Researcher: The target is glucan 1,4-alpha-maltotetraohydrolase from Pseudomonas, possibly just one domain: MLRTYYLLPLGAFLLALLPLANAGQNVQMTYFLNASFTCQNGVTTQGYSVYVVGSHPEVGKWDPANAVLLSPSNYPTWTGQVRFSGVQLDEKVEWKCIIRNEKNPQDVQKWQAGPNNEVILTFSPQAQATATF

The starting design is a 65-residue minibinder: MILKRDEDEKVTITIALEGENIVIEVDPKKGPLTLRMTIPASQITDEEIMEKAEEMRALHFILTQ

Computed backbone of the complex, before any changes:
Amino acid sequence: MLRTYYLLPLGAFLLALLPLANAGQNVQMTYFLNASFTCQNGVTTQGYSVYVVGSHPEVGKWDPANAVLLSPSNYPTWTGQVRFSGVQLDEKVEWKCIIRNEKNPQDVQKWQAGPNNEVILTFSPQAQATATF
Amino acid sequence: MILKRDEDEKVTITIALEGENIVIEVDPKKGPLTLRMTIPASQITDEEIMEKAEEMRALHFILTQ
Repeated sequence: MLRTYYLLPLGAFLLALLPLANAGQNVQMTYFLNASFTCQNGVTTQGYSVYVVGSHPEVGKWDPANAVLLSPSNYPTWTGQVRFSGVQLDEKVEWKCIIRNEKNPQDVQKWQAGPNNEVILTFSPQAQATATF
Repeated sequence: MILKRDEDEKVTITIALEGENIVIEVDPKKGPLTLRMTIPASQITDEEIMEKAEEMRALHFILTQ
């Protein structure tokens, strides 16, 4: 019979990075968790692109001026990757797709409708964050 | 400035000088976890840099199984 497992202390994995530091050296150890973001159906007019905006500093803390520009290489599907630092394992990132002016960050033409998207950051596999307009 | 790049089938290891710091990164070819170590260049020798890089490769493998 499977039961709800006890939560492992996620902070214990972060502390596992400390043994690489040696006494007497100013060593800083950090890690990043990468997530792939996809915004589908990002139909834009000239001068506008698709961005990701969300809860964490790496995605702008909900400020469209600091949103992450995506690539239109598979237009109208827009993709990109974001490195997250200072996060814990299984941390949730809230996000949305937006269509925003490339030169005027205050000109947000469209927000993805509905509740915020969520993506969970893990060591493996890479998080795939997909949404559509 | 990148000083050295080494790779195997799972990761790319980059050793760079950024300002006065040596920066070692282990980046997966697939997967989310990147490990980064930063240390002042004046506090580490070339041999110690390579030792740290190999320790980081091993840790990355353990963490991503």

Where does it sit?

Modeller: Its fourth strand pairs with the target strand running from Gln28 to Asn34. Its helix lies near the target's helical Leu17 and Leu20 and reaches Phe123 in a loop. The structures and binding effects here, however plausible, are computed rather than measured. Each mutant is compared with the template, the best design so far.

Researcher: Does L63H weaken the interaction?

Modeller: Yes, it is predicted to weaken it greatly. Leu63, in the binder's helix, rests against the target's Phe123, while the histidine mutant has no reliable placement. A polar ring may be a poor partner for that hydrophobic patch.

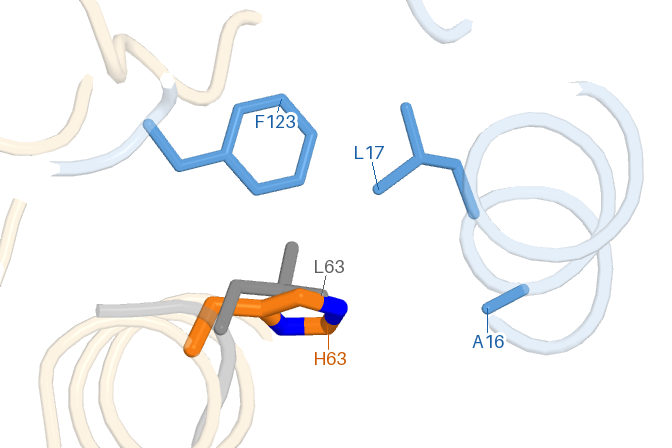
L63H overlaid on the template pose near target Ala16, Leu17 and Phe123, with the old side chain gray, the new one orange and target residues blue. The close-ups each come from a single predicted structure, whose polar contacts are dashed; the description keeps to bonds found in a majority of the models.

Researcher: Categorise L63W: affinity-enhancing, reducing or neutral?

Modeller: Strongly affinity-reducing, as modelled, with no dependable pose. Tryptophan is hydrophobic but much bulkier than leucine, so shape probably matters beside the target's Phe123 too.

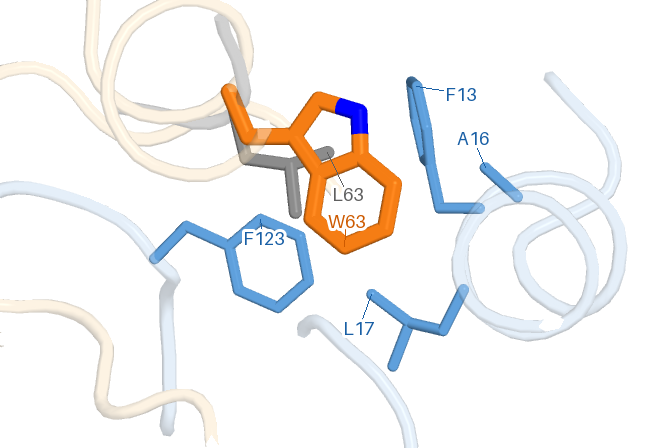
L63W overlaid on the template pose near target Phe13, Ala16, Leu17 and Phe123.

Researcher: Is E48I worth synthesizing for tighter binding?

Modeller: No, it is expected to bind far worse. The binder's helical Glu48 only grazes the target's Gln25, so contacts hardly explain why the pose becomes uncertain. Isoleucine may suit this polar neighbourhood badly.

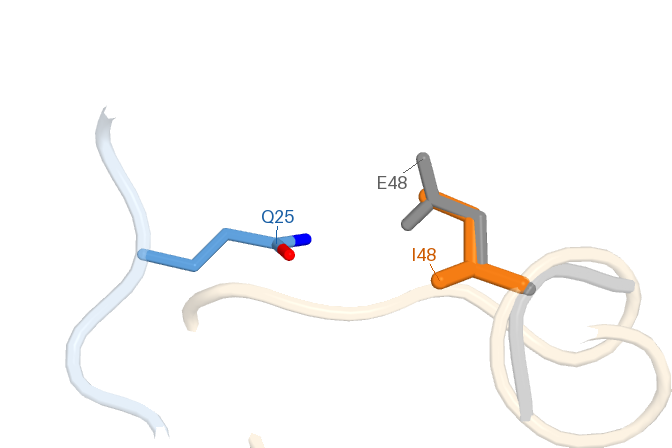
E48I overlaid on the template pose near target Gln25.

Researcher: Quick check on M37P: gain, loss or wash?

Modeller: A large predicted loss. Met37, on the binder's pairing strand, lies against the target's Leu20, Val27 and Met29. With proline, no convincing complex emerges. Its ring restricts the backbone and removes an amide hydrogen, which probably disrupts the strand.

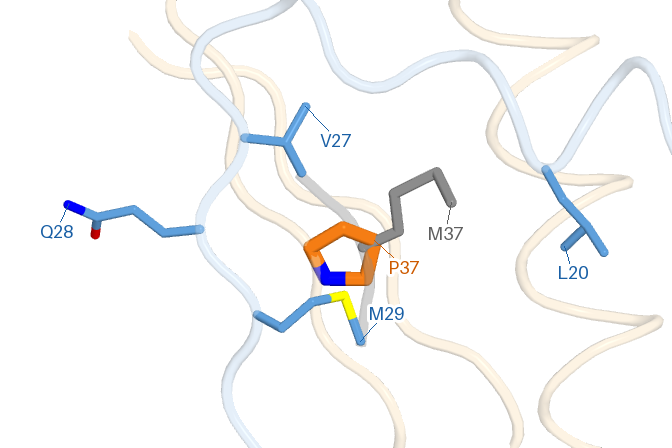
M37P with target Leu20, Val27, Gln28 and Met29.

Researcher: Would E48V lose grip on the target?

Modeller: Yes, its modelled grip loosens sharply, leaving no trustworthy pose. Like isoleucine, valine cannot hydrogen-bond to the target's Gln25 through its side chain, and it branches close to the backbone, which helices tend to disfavor. Either could contribute.

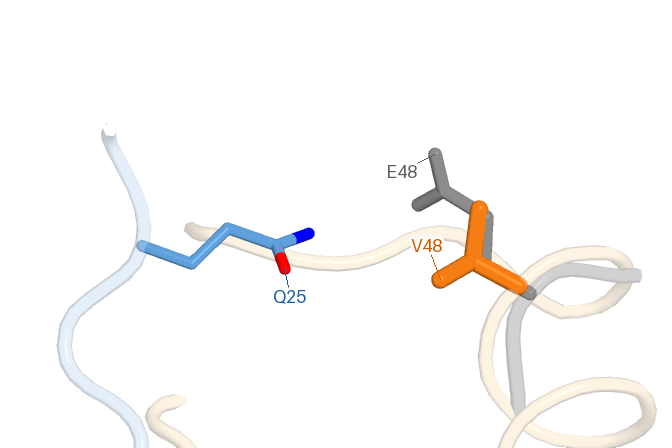
E48V overlaid on the template pose near target Gln25.

Researcher: Is L59K likely to hurt the interaction?

Modeller: Yes, badly, according to the prediction. Leu59, in the binder's helix, brushes the target's Ala16, Leu17 and Leu20. The lysine mutant cannot be placed with confidence, perhaps because a charge is unwelcome on so nonpolar a surface.

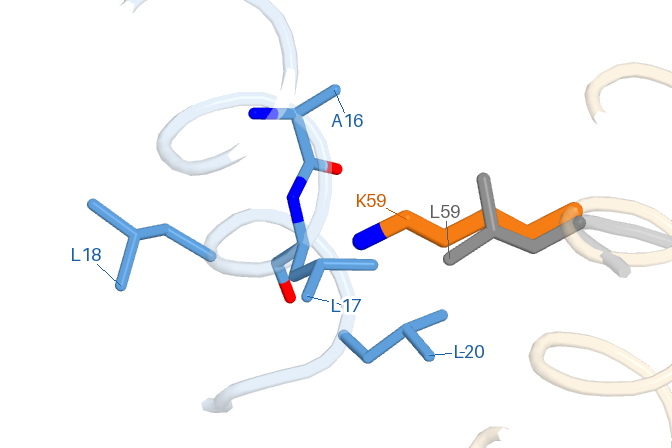
L59K overlaid on the template pose near target Ala16, Leu17, Leu18 and Leu20.

Researcher: Does L59V weaken the interaction?

Modeller: Yes, the computed interaction is far weaker and the pose unresolved. Valine stays hydrophobic but is shorter, suggesting that leucine's reach toward the target helix also counts.

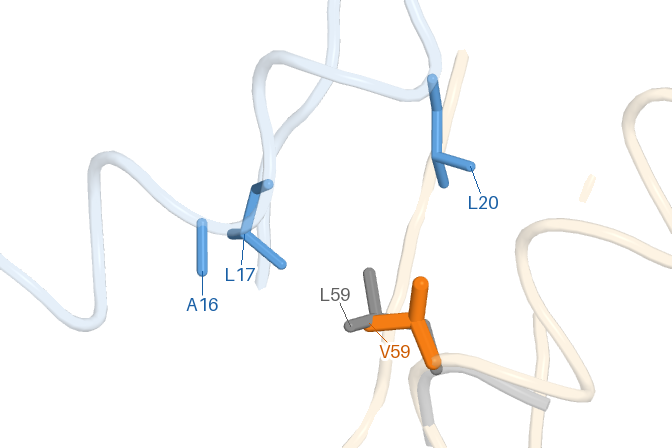
L59V overlaid on the template pose near target Ala16, Leu17 and Leu20.

Researcher: How would you categorise L33I?

Modeller: Affinity-reducing, by prediction. The binder's Leu33, on the pairing strand, nestles against the target's Tyr31, Leu33 and Phe123. The mutant adopts a different pose, with isoleucine touching the target's Tyr5 instead. Moving the branch point apparently spoils the original fit.

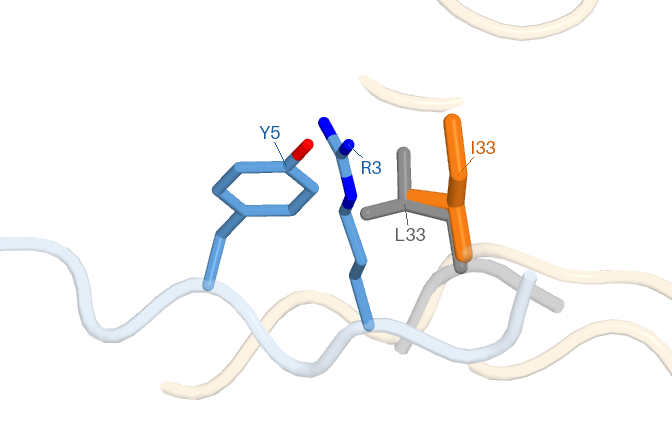
L33I, with the old binder overlaid on the new pose, near target Arg3 and Tyr5.

Researcher: Is L59A worth making?

Modeller: No, expect much worse binding, with no credible pose. Alanine favors helices but offers little surface to the target's Leu17 and Leu20. Together with lysine and valine, it suggests this position needs both length and nonpolar character, despite leucine's light contact.

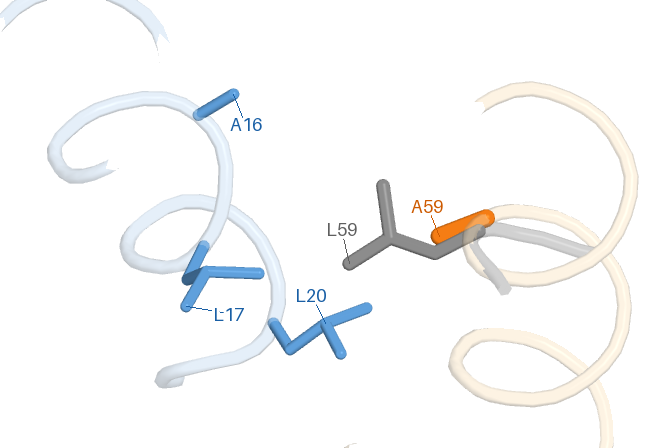
L59A overlaid on the template pose near target Ala16, Leu17 and Leu20.

Researcher: L33F: gain, loss or wash?

Modeller: A predicted loss. Phenylalanine keeps the target's Phe123 but gives up its Tyr31 and Leu33, and the binder's Pro32 leaves target Ser124 and Pro125. New hydrogen bonds, from binder Gly31 to target Asn34 and Gln126 and from binder Glu48 to target Asn22, evidently fail to compensate. The cluster seems to prefer leucine's shape.

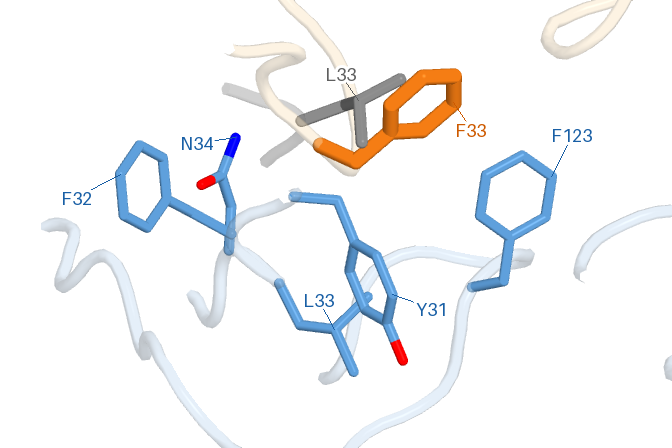
L33F with target Tyr31, Phe32, Leu33, Asn34 and Phe123.

Researcher: Would I39L lose grip?

Modeller: Yes, a much looser grip is predicted. Ile39, on the binder's pairing strand, leans on the target's Gln25 and Val27, whereas leucine yields no settled pose. Isoleucine's branching near the backbone favors strands and may be needed here.

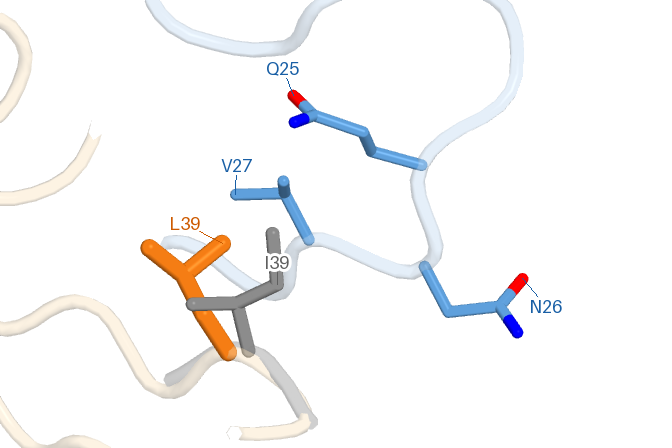
I39L overlaid on the template pose near target Gln25, Asn26 and Val27.

Researcher: Is L63D likely to hurt?

Modeller: Yes, it is expected to hurt severely, and the binder's position becomes unclear. Aspartate puts a short, charged group where leucine meets the target's Phe123, probably sacrificing hydrophobic contact.

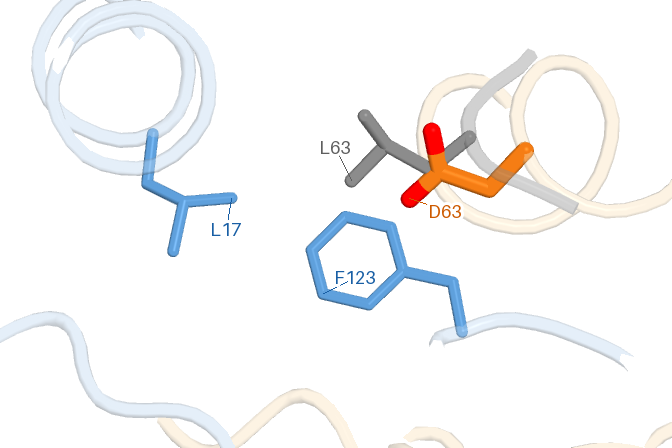
L63D overlaid on the template pose near target Leu17 and Phe123.

Researcher: Does K52Y weaken the interaction?

Modeller: No, the predicted interaction tightens. Lys52, in the binder's helix, hydrogen-bonds to the backbone of target Leu20, while tyrosine bonds to target Gln25 instead. Binder Glu55 gains contact with target Pro19, and binder Met37 loses target Leu20. A rigid ring with a polar tip may suit this partly polar loop better than a flexible charge. This mutant becomes the template.

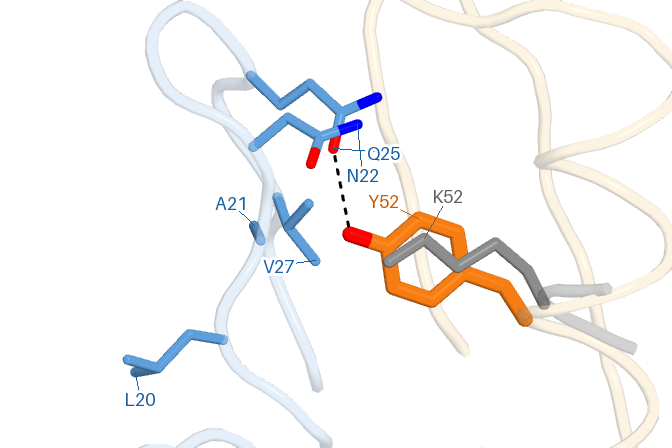
K52Y with target Leu20, Ala21, Asn22, Gln25 and Val27.

Researcher: Categorise M37L on that template.

Modeller: Affinity-reducing in the model, although leucine still touches the target's Val27 and Met29. Binder Leu59 gains target Phe13, but binder Gln43 and Glu55 lose their packing against target Asn26 and Pro19, respectively. Methionine's flexible, unbranched chain may seat the binder better.

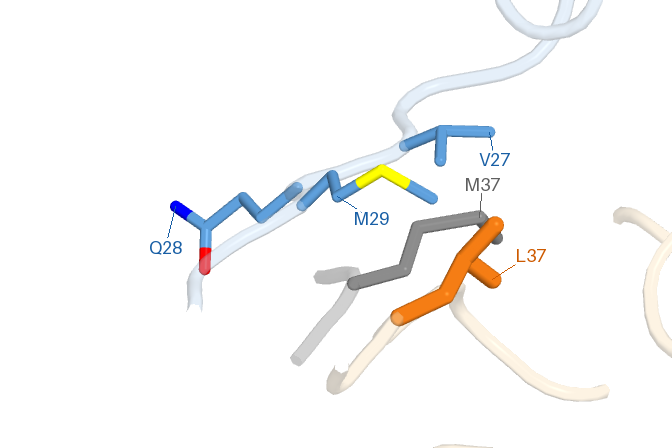
M37L with target Val27, Gln28 and Met29.

Researcher: Is L63E worth synthesizing?

Modeller: No, predicted binding is far worse, with no reliable pose. Glutamate is longer than aspartate but equally charged. Every replacement tried here is consistent with the target's Phe123 preferring a medium-sized aliphatic neighbour.

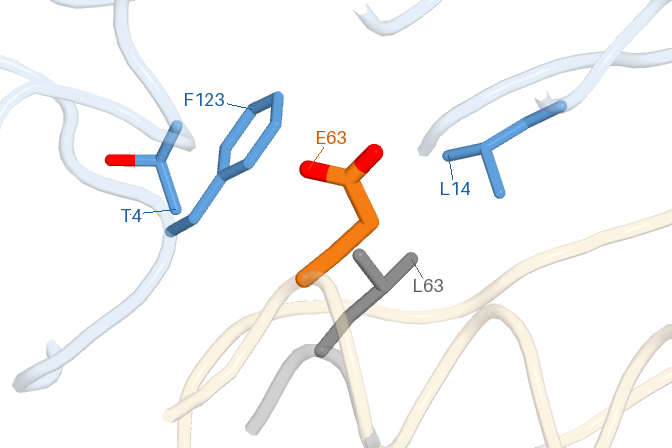
L63E with target Thr4, Leu14 and Phe123.

Researcher: P32G: gain, loss or wash?

Modeller: A predicted gain. Pro32, in the binder loop just before the pairing strand, rests on the target from Phe123 to Gln126. Glycine gives up that packing but keeps the hydrogen bonds to target Asn34, and both it and binder Leu33 form backbone hydrogen bonds with target Phe123. Binder Arg36 gains contact with target Thr30, while binder Glu55 loses target Pro19 and binder Thr64 loses its bond to target Ser124. Glycine's flexibility and free amide hydrogen probably let the backbones pair. This becomes the template, retaining K52Y.

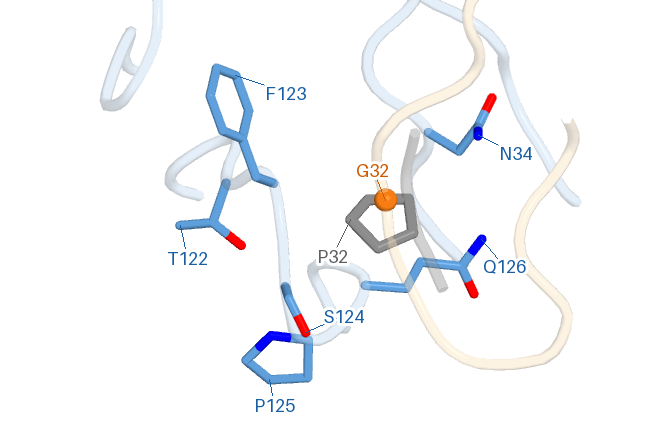
P32G with target Asn34 and the loop from Thr122 to Gln126.

Researcher: Would K30G lose grip?

Modeller: No, its modelled grip stays about the same. The binder's loop residue Lys30 only skims target Pro125 and Gln126. Glycine still skims Gln126, and binder Thr64 now touches target Ser124. The lysine seems to contribute little, and the template stays as it is.

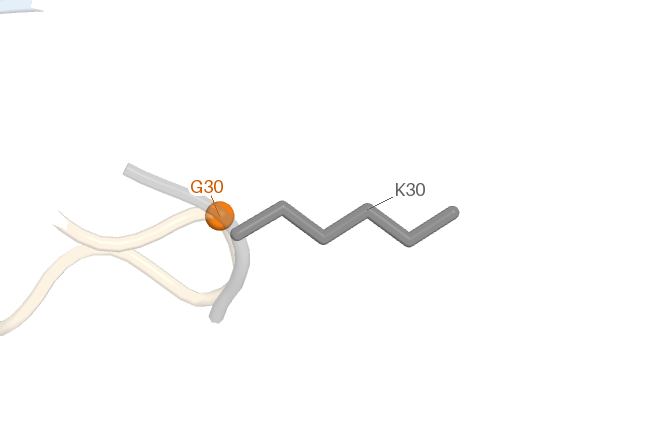
K30G, with no target residue close enough to be drawn.

Researcher: Which design is best overall?

Modeller: K52Y+P32G, which has a confidently modelled interface and is predicted to bind far better than the start: MILKRDEDEKVTITIALEGENIVIEVDPKKGGLTLRMTIPASQITDEEIMEYAEEMRALHFILTQ

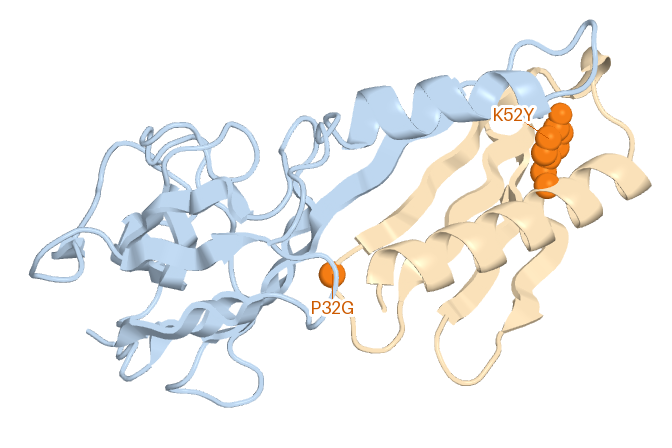
The final complex, with the target pale blue, the binder pale orange and the changed side chains, K52Y+P32G, as orange spheres.

Researcher: What does this target want from a binder?

Modeller: The predictions favor backbone pairing, from binder Thr34, Arg36 and Thr38 to target Phe32, Thr30 and Gln28, extended to target Phe123 by glycine at binder position 32. Along that strand they favor leucine at 33, methionine at 37 and isoleucine at 39, where even similar hydrophobic residues fare worse.

In the binder's helix, they favor leucines at 59 and 63, which in the final design cover the target's Phe13, Leu17 and Phe123. They also favor hydrogen-bonding side chains, Glu48 and Tyr52, facing target Asn22 and Gln25. Binder Glu25 and Asp27 form salt bridges with target Arg83, though no mutant tests them.

They argue against proline at binder position 37, isoleucine or valine at 48, shorter or charged residues at 59, and charged or aromatic ones at 63.